Nanobody variants against head decoration protein

Target, head decoration protein: MTVTHMRARIGAHVAGELDHVSRDGIVVVGGPYVSGTVLGEKDDGSFTQLDIAVDAAEANAAAVVLYGHIDSSEPTPAVAHARVCALYDSKMTWPDGITTVQKEAAVTALAEKQIVLR

Starting nanobody (numbered sequentially, not by an antibody scheme): AVQLQASGGGFVQPGGSLRLSCAASGFTVSYVDMNWFRQAPGKEREFVSEIGVIDDSTYYADSVKGRFTISRDNSKNTVYLQMNSLRAEDTATYYCAKNRHKGSSGGEAYYWGQGTQVTVSS

Co-folded model of the target and the binder:
Amino acid sequence: MTVTHMRARIGAHVAGELDHVSRDGIVVVGGPYVSGTVLGEKDDGSFTQLDIAVDAAEANAAAVVLYGHIDSSEPTPAVAHARVCALYDSKMTWPDGITTVQKEAAVTALAEKQIVLR
Amino acid sequence: AVQLQASGGGFVQPGGSLRLSCAASGFTVSYVDMNWFRQAPGKEREFVSEIGVIDDSTYYADSVKGRFTISRDNSKNTVYLQMNSLRAEDTATYYCAKNRHKGSSGGEAYYWGQGTQVTVSS
Repeated sequence: MTVTHMRARIGAHVAGELDHVSRDGIVVVGGPYVSGTVLGEKDDGSFTQLDIAVDAAEANAAAVVLYGHIDSSEPTPAVAHARVCALYDSKMTWPDGITTVQKEAAVTALAEKQIVLR
Repeated sequence: AVQLQASGGGFVQPGGSLRLSCAASGFTVSYVDMNWFRQAPGKEREFVSEIGVIDDSTYYADSVKGRFTISRDNSKNTVYLQMNSLRAEDTATYYCAKNRHKGSSGGEAYYWGQGTQVTVSS
């Protein structure tokens, strides 16, 4: 019998965080997304998956990491890790085709916000 | 570009009321946490109120609870602060602010509008 049902636990990517301080409410667009998705901020204040295109005009700097699954492509209130936490690098969801250089830049951007990947 | 324009300040007697407005452009007000801060002469800028993204939750400094009400009108992309039962200690320049997630570390935590002066005096 195959157990087919569960994506990873909502917090499986969290290694540690400063309680009651590390997370913000945001609006996410362009889903669906899974918990642990690295997001960039758009000009209108919403968040989408980090845009790694060379000529990306917005959402091109890693800013927060999604906490929780988003099942809609419509603007959706969500929670994200915004500061002072440690997350498992192997549990992050990155854009398809991200290069090592681009990932290193994103990791650095997150670390500047005290979001540390380990 | 993000722009925040606060207005509606003025001179008022103790016990009076004012409504401040913060017209925003360059972003969608309902997508972000929005804040009011104030600064009296010779004092640090202090938190007054916040309206959040999740369920439009609202927060108030203890000094203004029960007297001030934050709200937003998404059709006008505008945030309001209704100030009732004003007191002399409410005299300050009031600023609206948007949380900032984009940018360099150590930068401003907020985008700030120009302030509007509120003076409560008998």

All structures here, and all verdicts on whether a replacement strengthens, weakens or maintains binding, come from computation rather than measurement.

1. Q: In the binder's CDR3, His101 hydrogen-bonds to target Asp24, rests against Phe47 and makes a backbone hydrogen bond to Lys113. Binder Lys102 has a backbone hydrogen bond to target Glu41 and a salt bridge with Asp43. What does H101Y/K102S do? A: It is predicted to be beneficial, and the variant becomes the incumbent, the design on which further replacements are made. Tyr101 keeps the histidine's contacts and also packs against target Asp24, Glu41, Val64 and Ala82. Ser102 gives up the salt bridge and hydrogen-bonds to Glu41. The larger ring probably fills its site better, though this trial does not separate the two replacements.

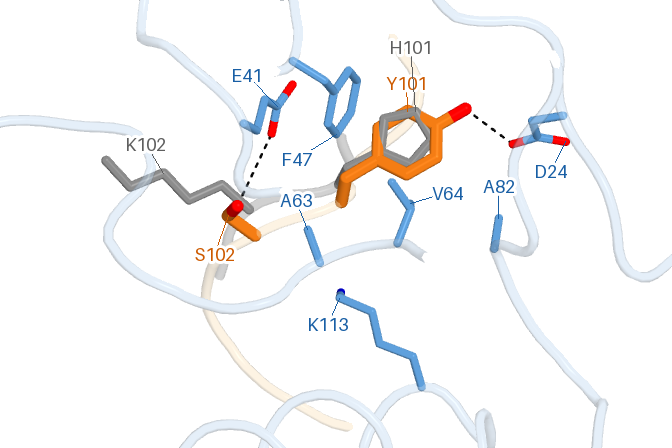
H101Y/K102S among target Asp24, Glu41, Phe47, Val64 and Lys113, with old side chains gray, new ones orange and target residues blue. Each close-up shows one of several predicted models, with close polar atoms joined by dashes; the description keeps to bonds found in a majority of the models.

2. Q: Binder Val53, in CDR2, lies against target Gly25 and Ile26, while binder Tyr101 hydrogen-bonds to target Asp24. How does V53L/Y101F fare? A: It ranks far below the incumbent and is dropped. The complex cannot be modelled reliably, so there are no new contacts to read. Phenylalanine lacks the hydroxyl that can bond to Asp24, and leucine may fit the target strand poorly; either could be responsible.

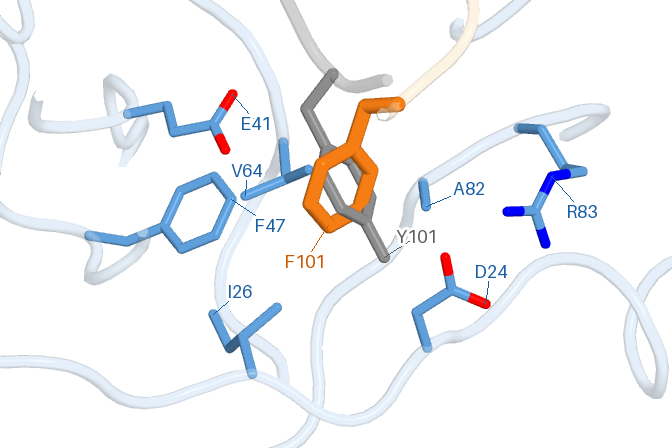
Y101F with target Asp24, Phe47, Val64 and Ala82.

3. Q: What follows from Y101T, which puts a small hydroxyl-bearing side chain where the binder's ring meets target Asp24, Glu41, Phe47, Val64 and Ala82? A: It is expected to reduce affinity, so Tyr101 stays. Thr101 touches only Asp24 and Phe47, without the hydrogen bonds to target Asp24 and Lys113. Binder Lys98 also loses its salt bridge with target Glu41. Threonine seems too short to span this site.

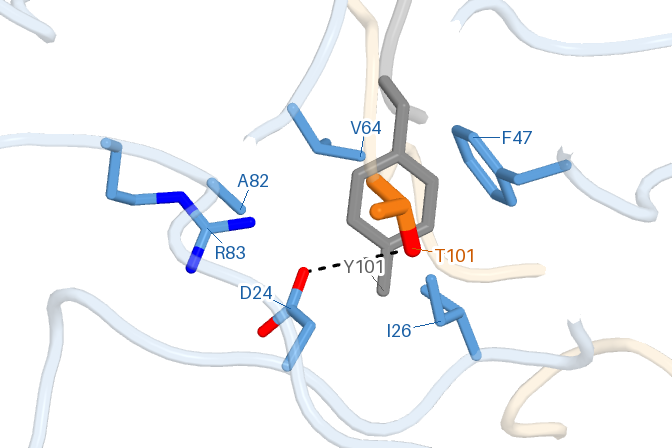
Y101T with target Asp24, Phe47 and Val64, the old binder laid onto the new pose.

4. Q: Binder Thr28, in CDR1, shares a backbone-to-backbone hydrogen bond with target Asp44. What is the effect of T28K? A: It is predicted to be neutral, and the incumbent stands. Lys28 makes the same bond, as is reasonable for a contact that uses no side-chain atoms. Its positive charge gains no salt bridge with the aspartate.

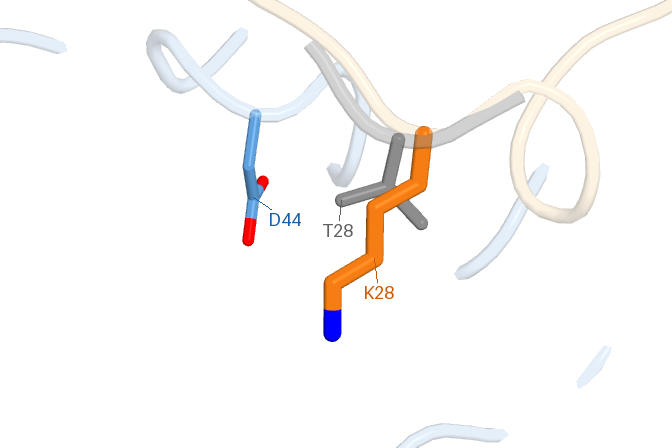
T28K beside target Asp44.

5. Q: Also in CDR1, binder Phe27 leans on target Asp44, and binder Asp33 sits near the like charge of target Asp24. Where does F27K/D33S rank? A: It scores far below the incumbent and is set aside. No dependable binding arrangement emerges. Both replacements look sensible by charge alone, which suggests that the ring or the aspartate contributes something else, perhaps to the shape of the loop.

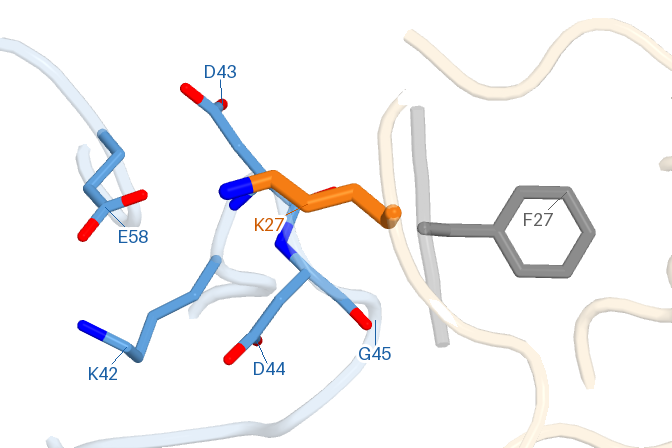
F27K with target Asp43, Asp44 and Gly45.

6. Q: Binder Val32, in CDR1, contacts target Gly45, and binder Asn99, in CDR3, hydrogen-bonds to target Asp24. What happens with V32Y/N99Y? A: The variant ranks higher and becomes the incumbent. Tyr32 still covers Gly45 and adds a hydrogen bond to target Glu41, while Tyr99 leaves Asp24 to lie against target Arg83. Binder Asp33 gains a hydrogen bond to the target's Gly25 backbone, and binder Arg100 a backbone hydrogen bond to target Lys113. Together these gains appear to outweigh the losses: binder Phe27 and Thr28 release target Asp44, and binder Lys98 loses its salt bridge.

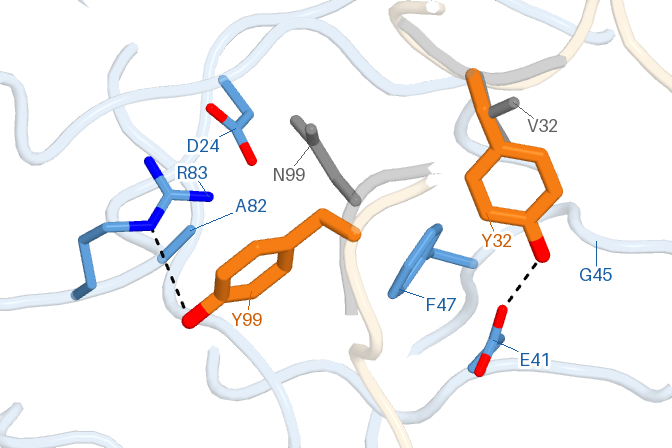
V32Y/N99Y with target Asp24, Glu41, Gly45 and Arg83, the old binder laid onto the new pose.

7. Q: Binder Asp33 now bonds to the backbone of target Gly25, and binder Val53 rests on target Gly25 and Ile26. What comes of lengthening both with D33E/V53M? A: The pair is predicted to be strongly deleterious and is not kept. The binder cannot be placed with confidence. Longer side chains may crowd this close approach to the target strand, but neither replacement can be singled out.

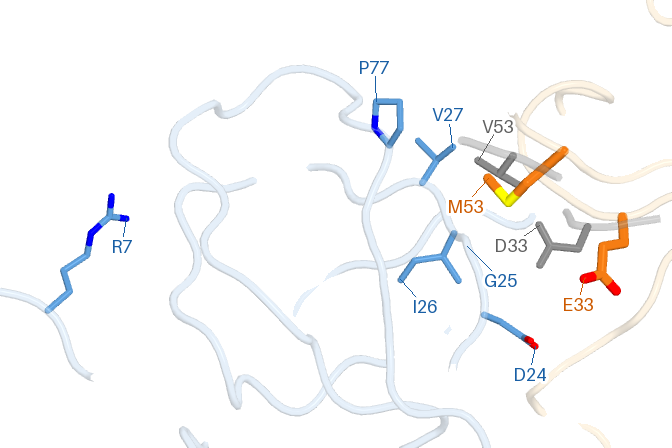
D33E/V53M with target Asp24, Gly25, Ile26 and Pro77.

8. Q: Binder Tyr59, in CDR2, has no consistent contact with the target, whereas binder Ser102 hydrogen-bonds to target Glu41. How does Y59Q/S102E compare? A: It ranks about level with the incumbent, which is retained. Gln59 likewise finds no partner, and Glu102 trades the hydrogen bond for a negative charge near Glu41. That this is tolerated suggests that the bond from position 102 matters little.

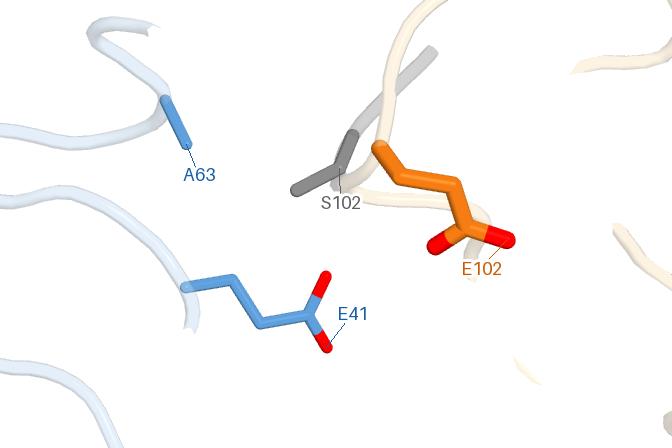
S102E beside target Glu41 and Ala63.

9. Q: In CDR1, binder Tyr31 spreads over target Val27, Asp44, Gly45 and Ser46, and binder Tyr32 engages target Glu41 and Gly45. What does Y31A/Y32H do? A: It is expected to reduce affinity sharply, and both tyrosines stay. The prediction yields no trustworthy complex. Alanine cannot cover the surface that a ring does, and histidine may fall short of Glu41, although their separate costs are unknown.

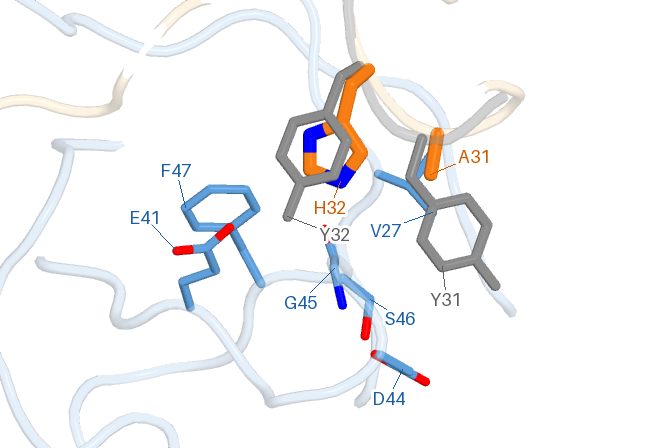
Y31A/Y32H with target Val27, Glu41, Asp44, Gly45 and Ser46.

10. Q: Binder Tyr99 lies against target Arg83. What if Y99D offers that arginine an opposite charge? A: The variant ranks far lower and is discarded. The nanobody is modelled in a different pose, where Asp99 forms a salt bridge with target Arg9 instead. The ring's packing probably helps hold the incumbent's orientation, and a new ion pair elsewhere does not make up for it.

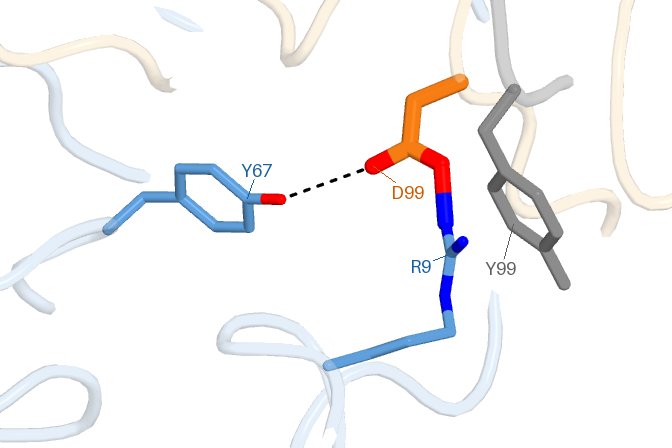
Y99D with target Arg9 and Tyr67, the old binder laid onto the new pose.

11. Q: Binder Tyr59 has no regular partner, while binder Tyr101 meets target Asp24, Phe47, Val64 and Lys113. How does Y59E/Y101D fare? A: It scores far below the incumbent, which carries on unchanged. With no reliable structure, the explanation rests on chemistry: Asp101 would remove the ring from a partly hydrophobic site and bring a negative charge toward Asp24. Glu59 may also contribute.

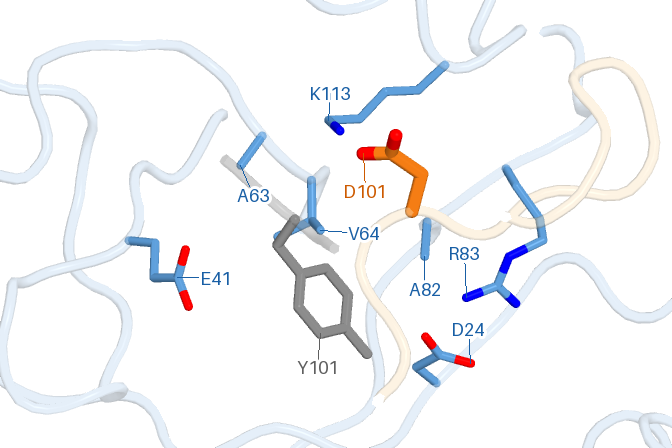
Y101D with target Asp24, Glu41, Val64 and Lys113.

12. Q: Binder Asn35, in CDR1, makes no lasting target contact, and binder Ser102 bonds to target Glu41. What is the effect of N35W/S102N? A: Affinity is expected to stay about the same, and neither replacement is adopted. Trp35 only grazes target Asp24, while Asn102 keeps the bond to Glu41 and packs against it. Binder Tyr99 gains a hydrogen bond to the target's Ala82 backbone, but binder Glu50 comes near the like charge of Asp24. These small changes may offset one another.

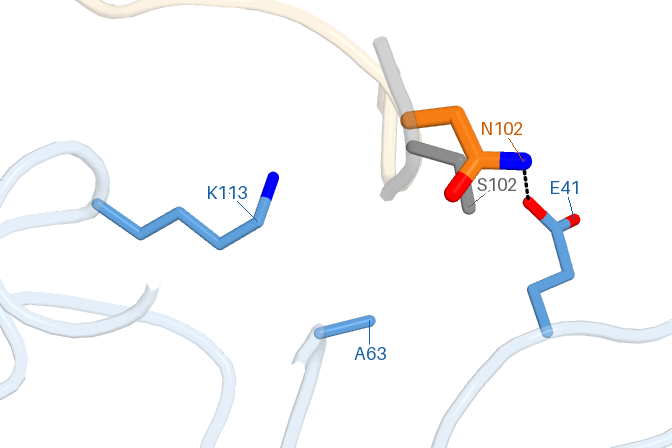
S102N with target Glu41, Ala63 and Lys113.

13. Q: Binder Lys98, at the base of CDR3, only brushes target Glu41 in the incumbent. What happens with K98H? A: It is predicted to be strongly deleterious, so lysine remains. His98 has no stable target contact, and the pose shifts. New hydrogen bonds form with target Glu41, Asp43 and Asp44, but binder Asp33, Tyr99 and Arg100 lose their respective links to target Gly25, Arg83 and Lys113. Lysine may matter for positioning the loops, or for its charge near this acidic surface.

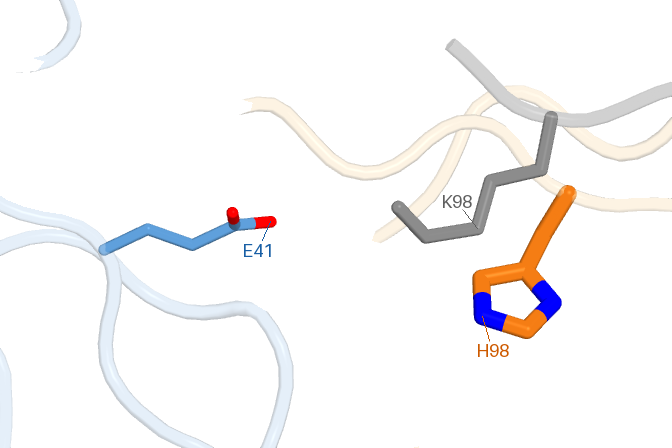
K98H beside target Glu41.

14. Q: Binder Asp33 bonds to the target's Gly25 backbone while lying near target Asp24, and binder Tyr59 has no persistent contact. Where does D33L/Y59F rank? A: Far below the incumbent, which stays, and no convincing complex is predicted. Leucine would relieve the charge repulsion, but its side chain cannot hydrogen-bond. Since position 59 accepts glutamine in trial 8, D33L is the likelier cause.

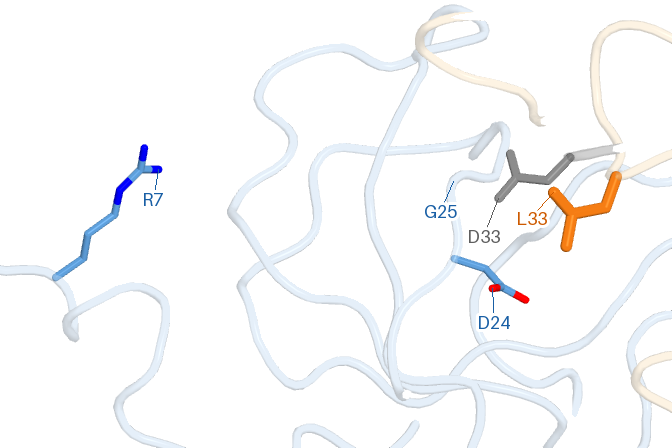
D33L with target Arg7, Asp24 and Gly25.

15. Q: What if D33G/S102G removes the binder side chains at the positions that bond to target Gly25 and Glu41? A: A large reduction in affinity is expected, and the pair is rejected. Gly33 hardly reaches Gly25, and Gly102 only skims target Ala62, Ala63 and Lys113. Binder Tyr101 loses its backbone bond to Lys113, although binder Thr28 and Lys98 regain their links to target Asp44 and Glu41. Loss of Asp33 is a plausible cause, and the glycines may also loosen both loops.

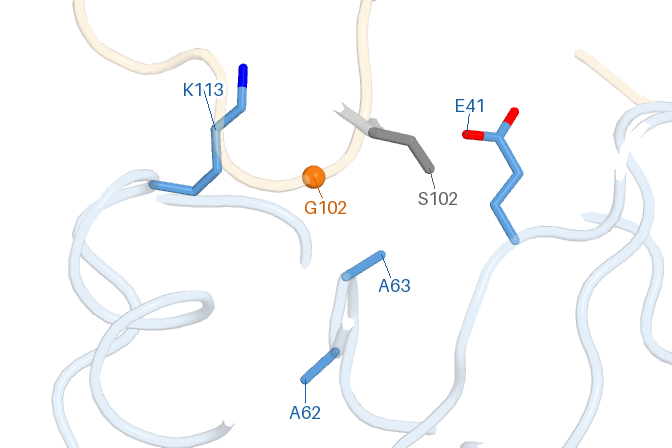
S102G with target Glu41, Ala62, Ala63 and Lys113.

16. Q: Binder Tyr101 packs against target Asp24, Phe47 and Val64 and bonds to Asp24 and Lys113. What does restoring the starting residue with Y101H do? A: The variant ranks lower, and tyrosine is kept. His101 still bonds to Asp24 and touches Phe47 and Val64, but loses the packing against Asp24 and the backbone bond to Lys113. A new bond from binder Tyr99 to the target's Ala82 backbone does not compensate. This single replacement supports the idea that the larger ring fits better.

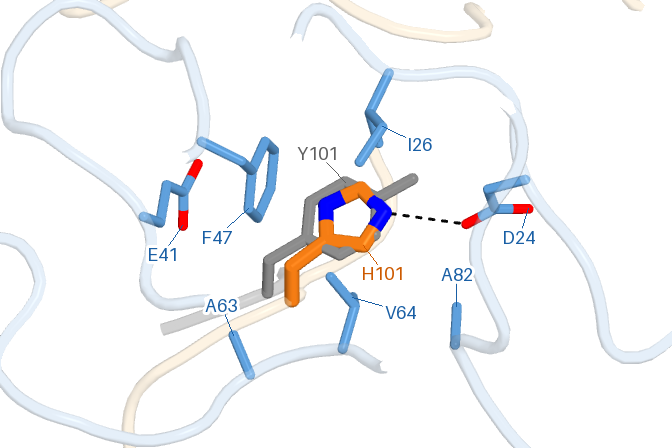
Y101H with target Asp24, Phe47, Val64 and Ala82.

17. Q: Binder Tyr31 covers target Val27, Asp44, Gly45 and Ser46, and binder Ser102 bonds to target Glu41. How does Y31F/S102T compare? A: It is predicted to be neutral, leaving the incumbent in place. Phe31 covers the same residues and Thr102 keeps the bond. Binder Asp33 also settles against target Gly25, and binder Tyr99 bonds to the target's Ala82 backbone. Position 31 appears to work through its ring, with little need for the hydroxyl.

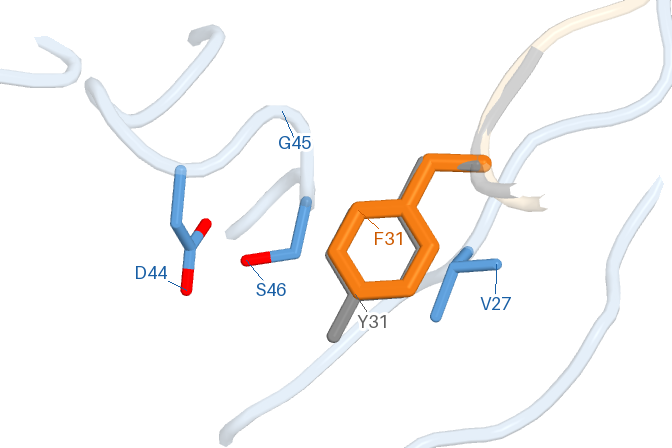
Y31F with target Val27, Asp44, Gly45 and Ser46.

18. Q: Binder Tyr110, late in CDR3, makes no sustained contact with the target. What follows from Y110E? A: It scores far below the incumbent and is not carried forward. No well-defined complex results, and the contacts do not explain the loss. The tyrosine may support the conformation of CDR3 from within the nanobody.

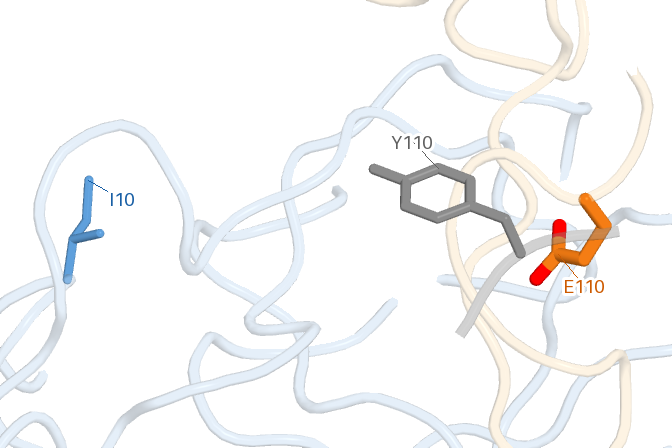
Y110E with target Ile10.

19. Q: Binder Gly52, next to Val53 in CDR2, has no consistent target contact. What is the effect of G52S? A: It is expected to enhance affinity, and the variant becomes the incumbent. Ser52 touches target Gly25 only lightly, but binder Asp33 now packs against Gly25 and binder Tyr99 bonds to the target's Ala82 backbone. Those two gains also appear in the neutral trial 17, so they are not a full explanation. Serine may additionally steady CDR2, being less flexible than glycine.

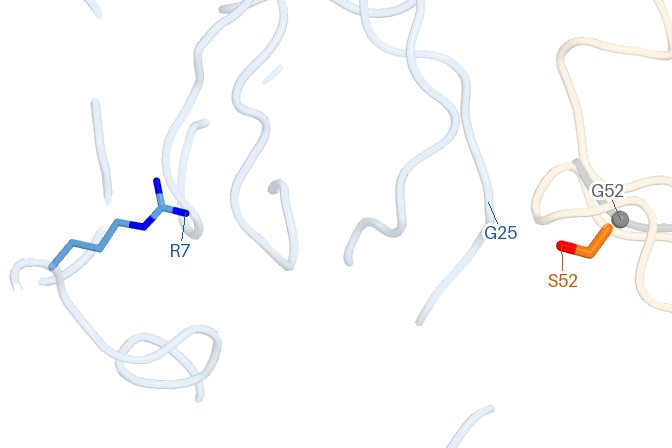
G52S beside target Arg7 and Gly25.

The best design overall carries V32Y/G52S/N99Y/H101Y/K102S. It ranks far higher than the starting nanobody, and its interface is predicted with confidence.

Final sequence: AVQLQASGGGFVQPGGSLRLSCAASGFTVSYYDMNWFRQAPGKEREFVSEISVIDDSTYYADSVKGRFTISRDNSKNTVYLQMNSLRAEDTATYYCAKYRYSGSSGGEAYYWGQGTQVTVSS

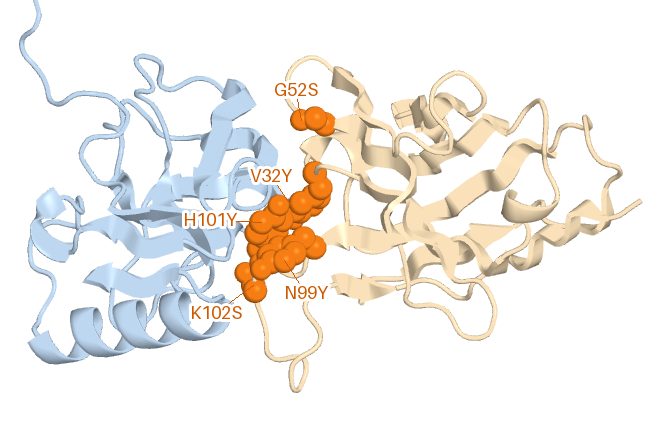
The whole final complex, with the target pale blue, the binder pale orange and the side chains that differ from the start as orange spheres.

Against this target, the predictions favor aromatic side chains that combine packing with hydrogen bonds. The clearest case is binder Tyr101, which lies against target Phe47 and Val64, bonds to target Asp24, and outranks both histidine and threonine. Binder Tyr32 and Tyr99, favored as a pair, reach target Glu41 and Gly45 on one side and Ala82 and Arg83 on the other. Binder position 31 suits either tyrosine or phenylalanine over target Val27 and Asp44 to Ser46, while binder Arg100 and Tyr101 add backbone hydrogen bonds to target Lys113.

Around target Gly25, the predictions favor compact binder residues: Ser52, a hydrogen-bonding Asp33, and hydrophobic Val53 and Ile54, which extend the contact to target Ile26 and Pro77 to Val79. Every variant replacing Asp33 or Val53 ranks far lower, though each carries a second replacement, and Ile54 is untested. Binder position 102 accepts several polar residues, and positions 28, 35 and 59 show some latitude.

The predictions argue against shrinking the interface rings or exchanging them for aspartate, and against removing binder Asp33 merely because it lies near another acid. They also favor keeping binder Lys98 and Tyr110, where the replacements tried are costly even though these residues have little or no contact with the target.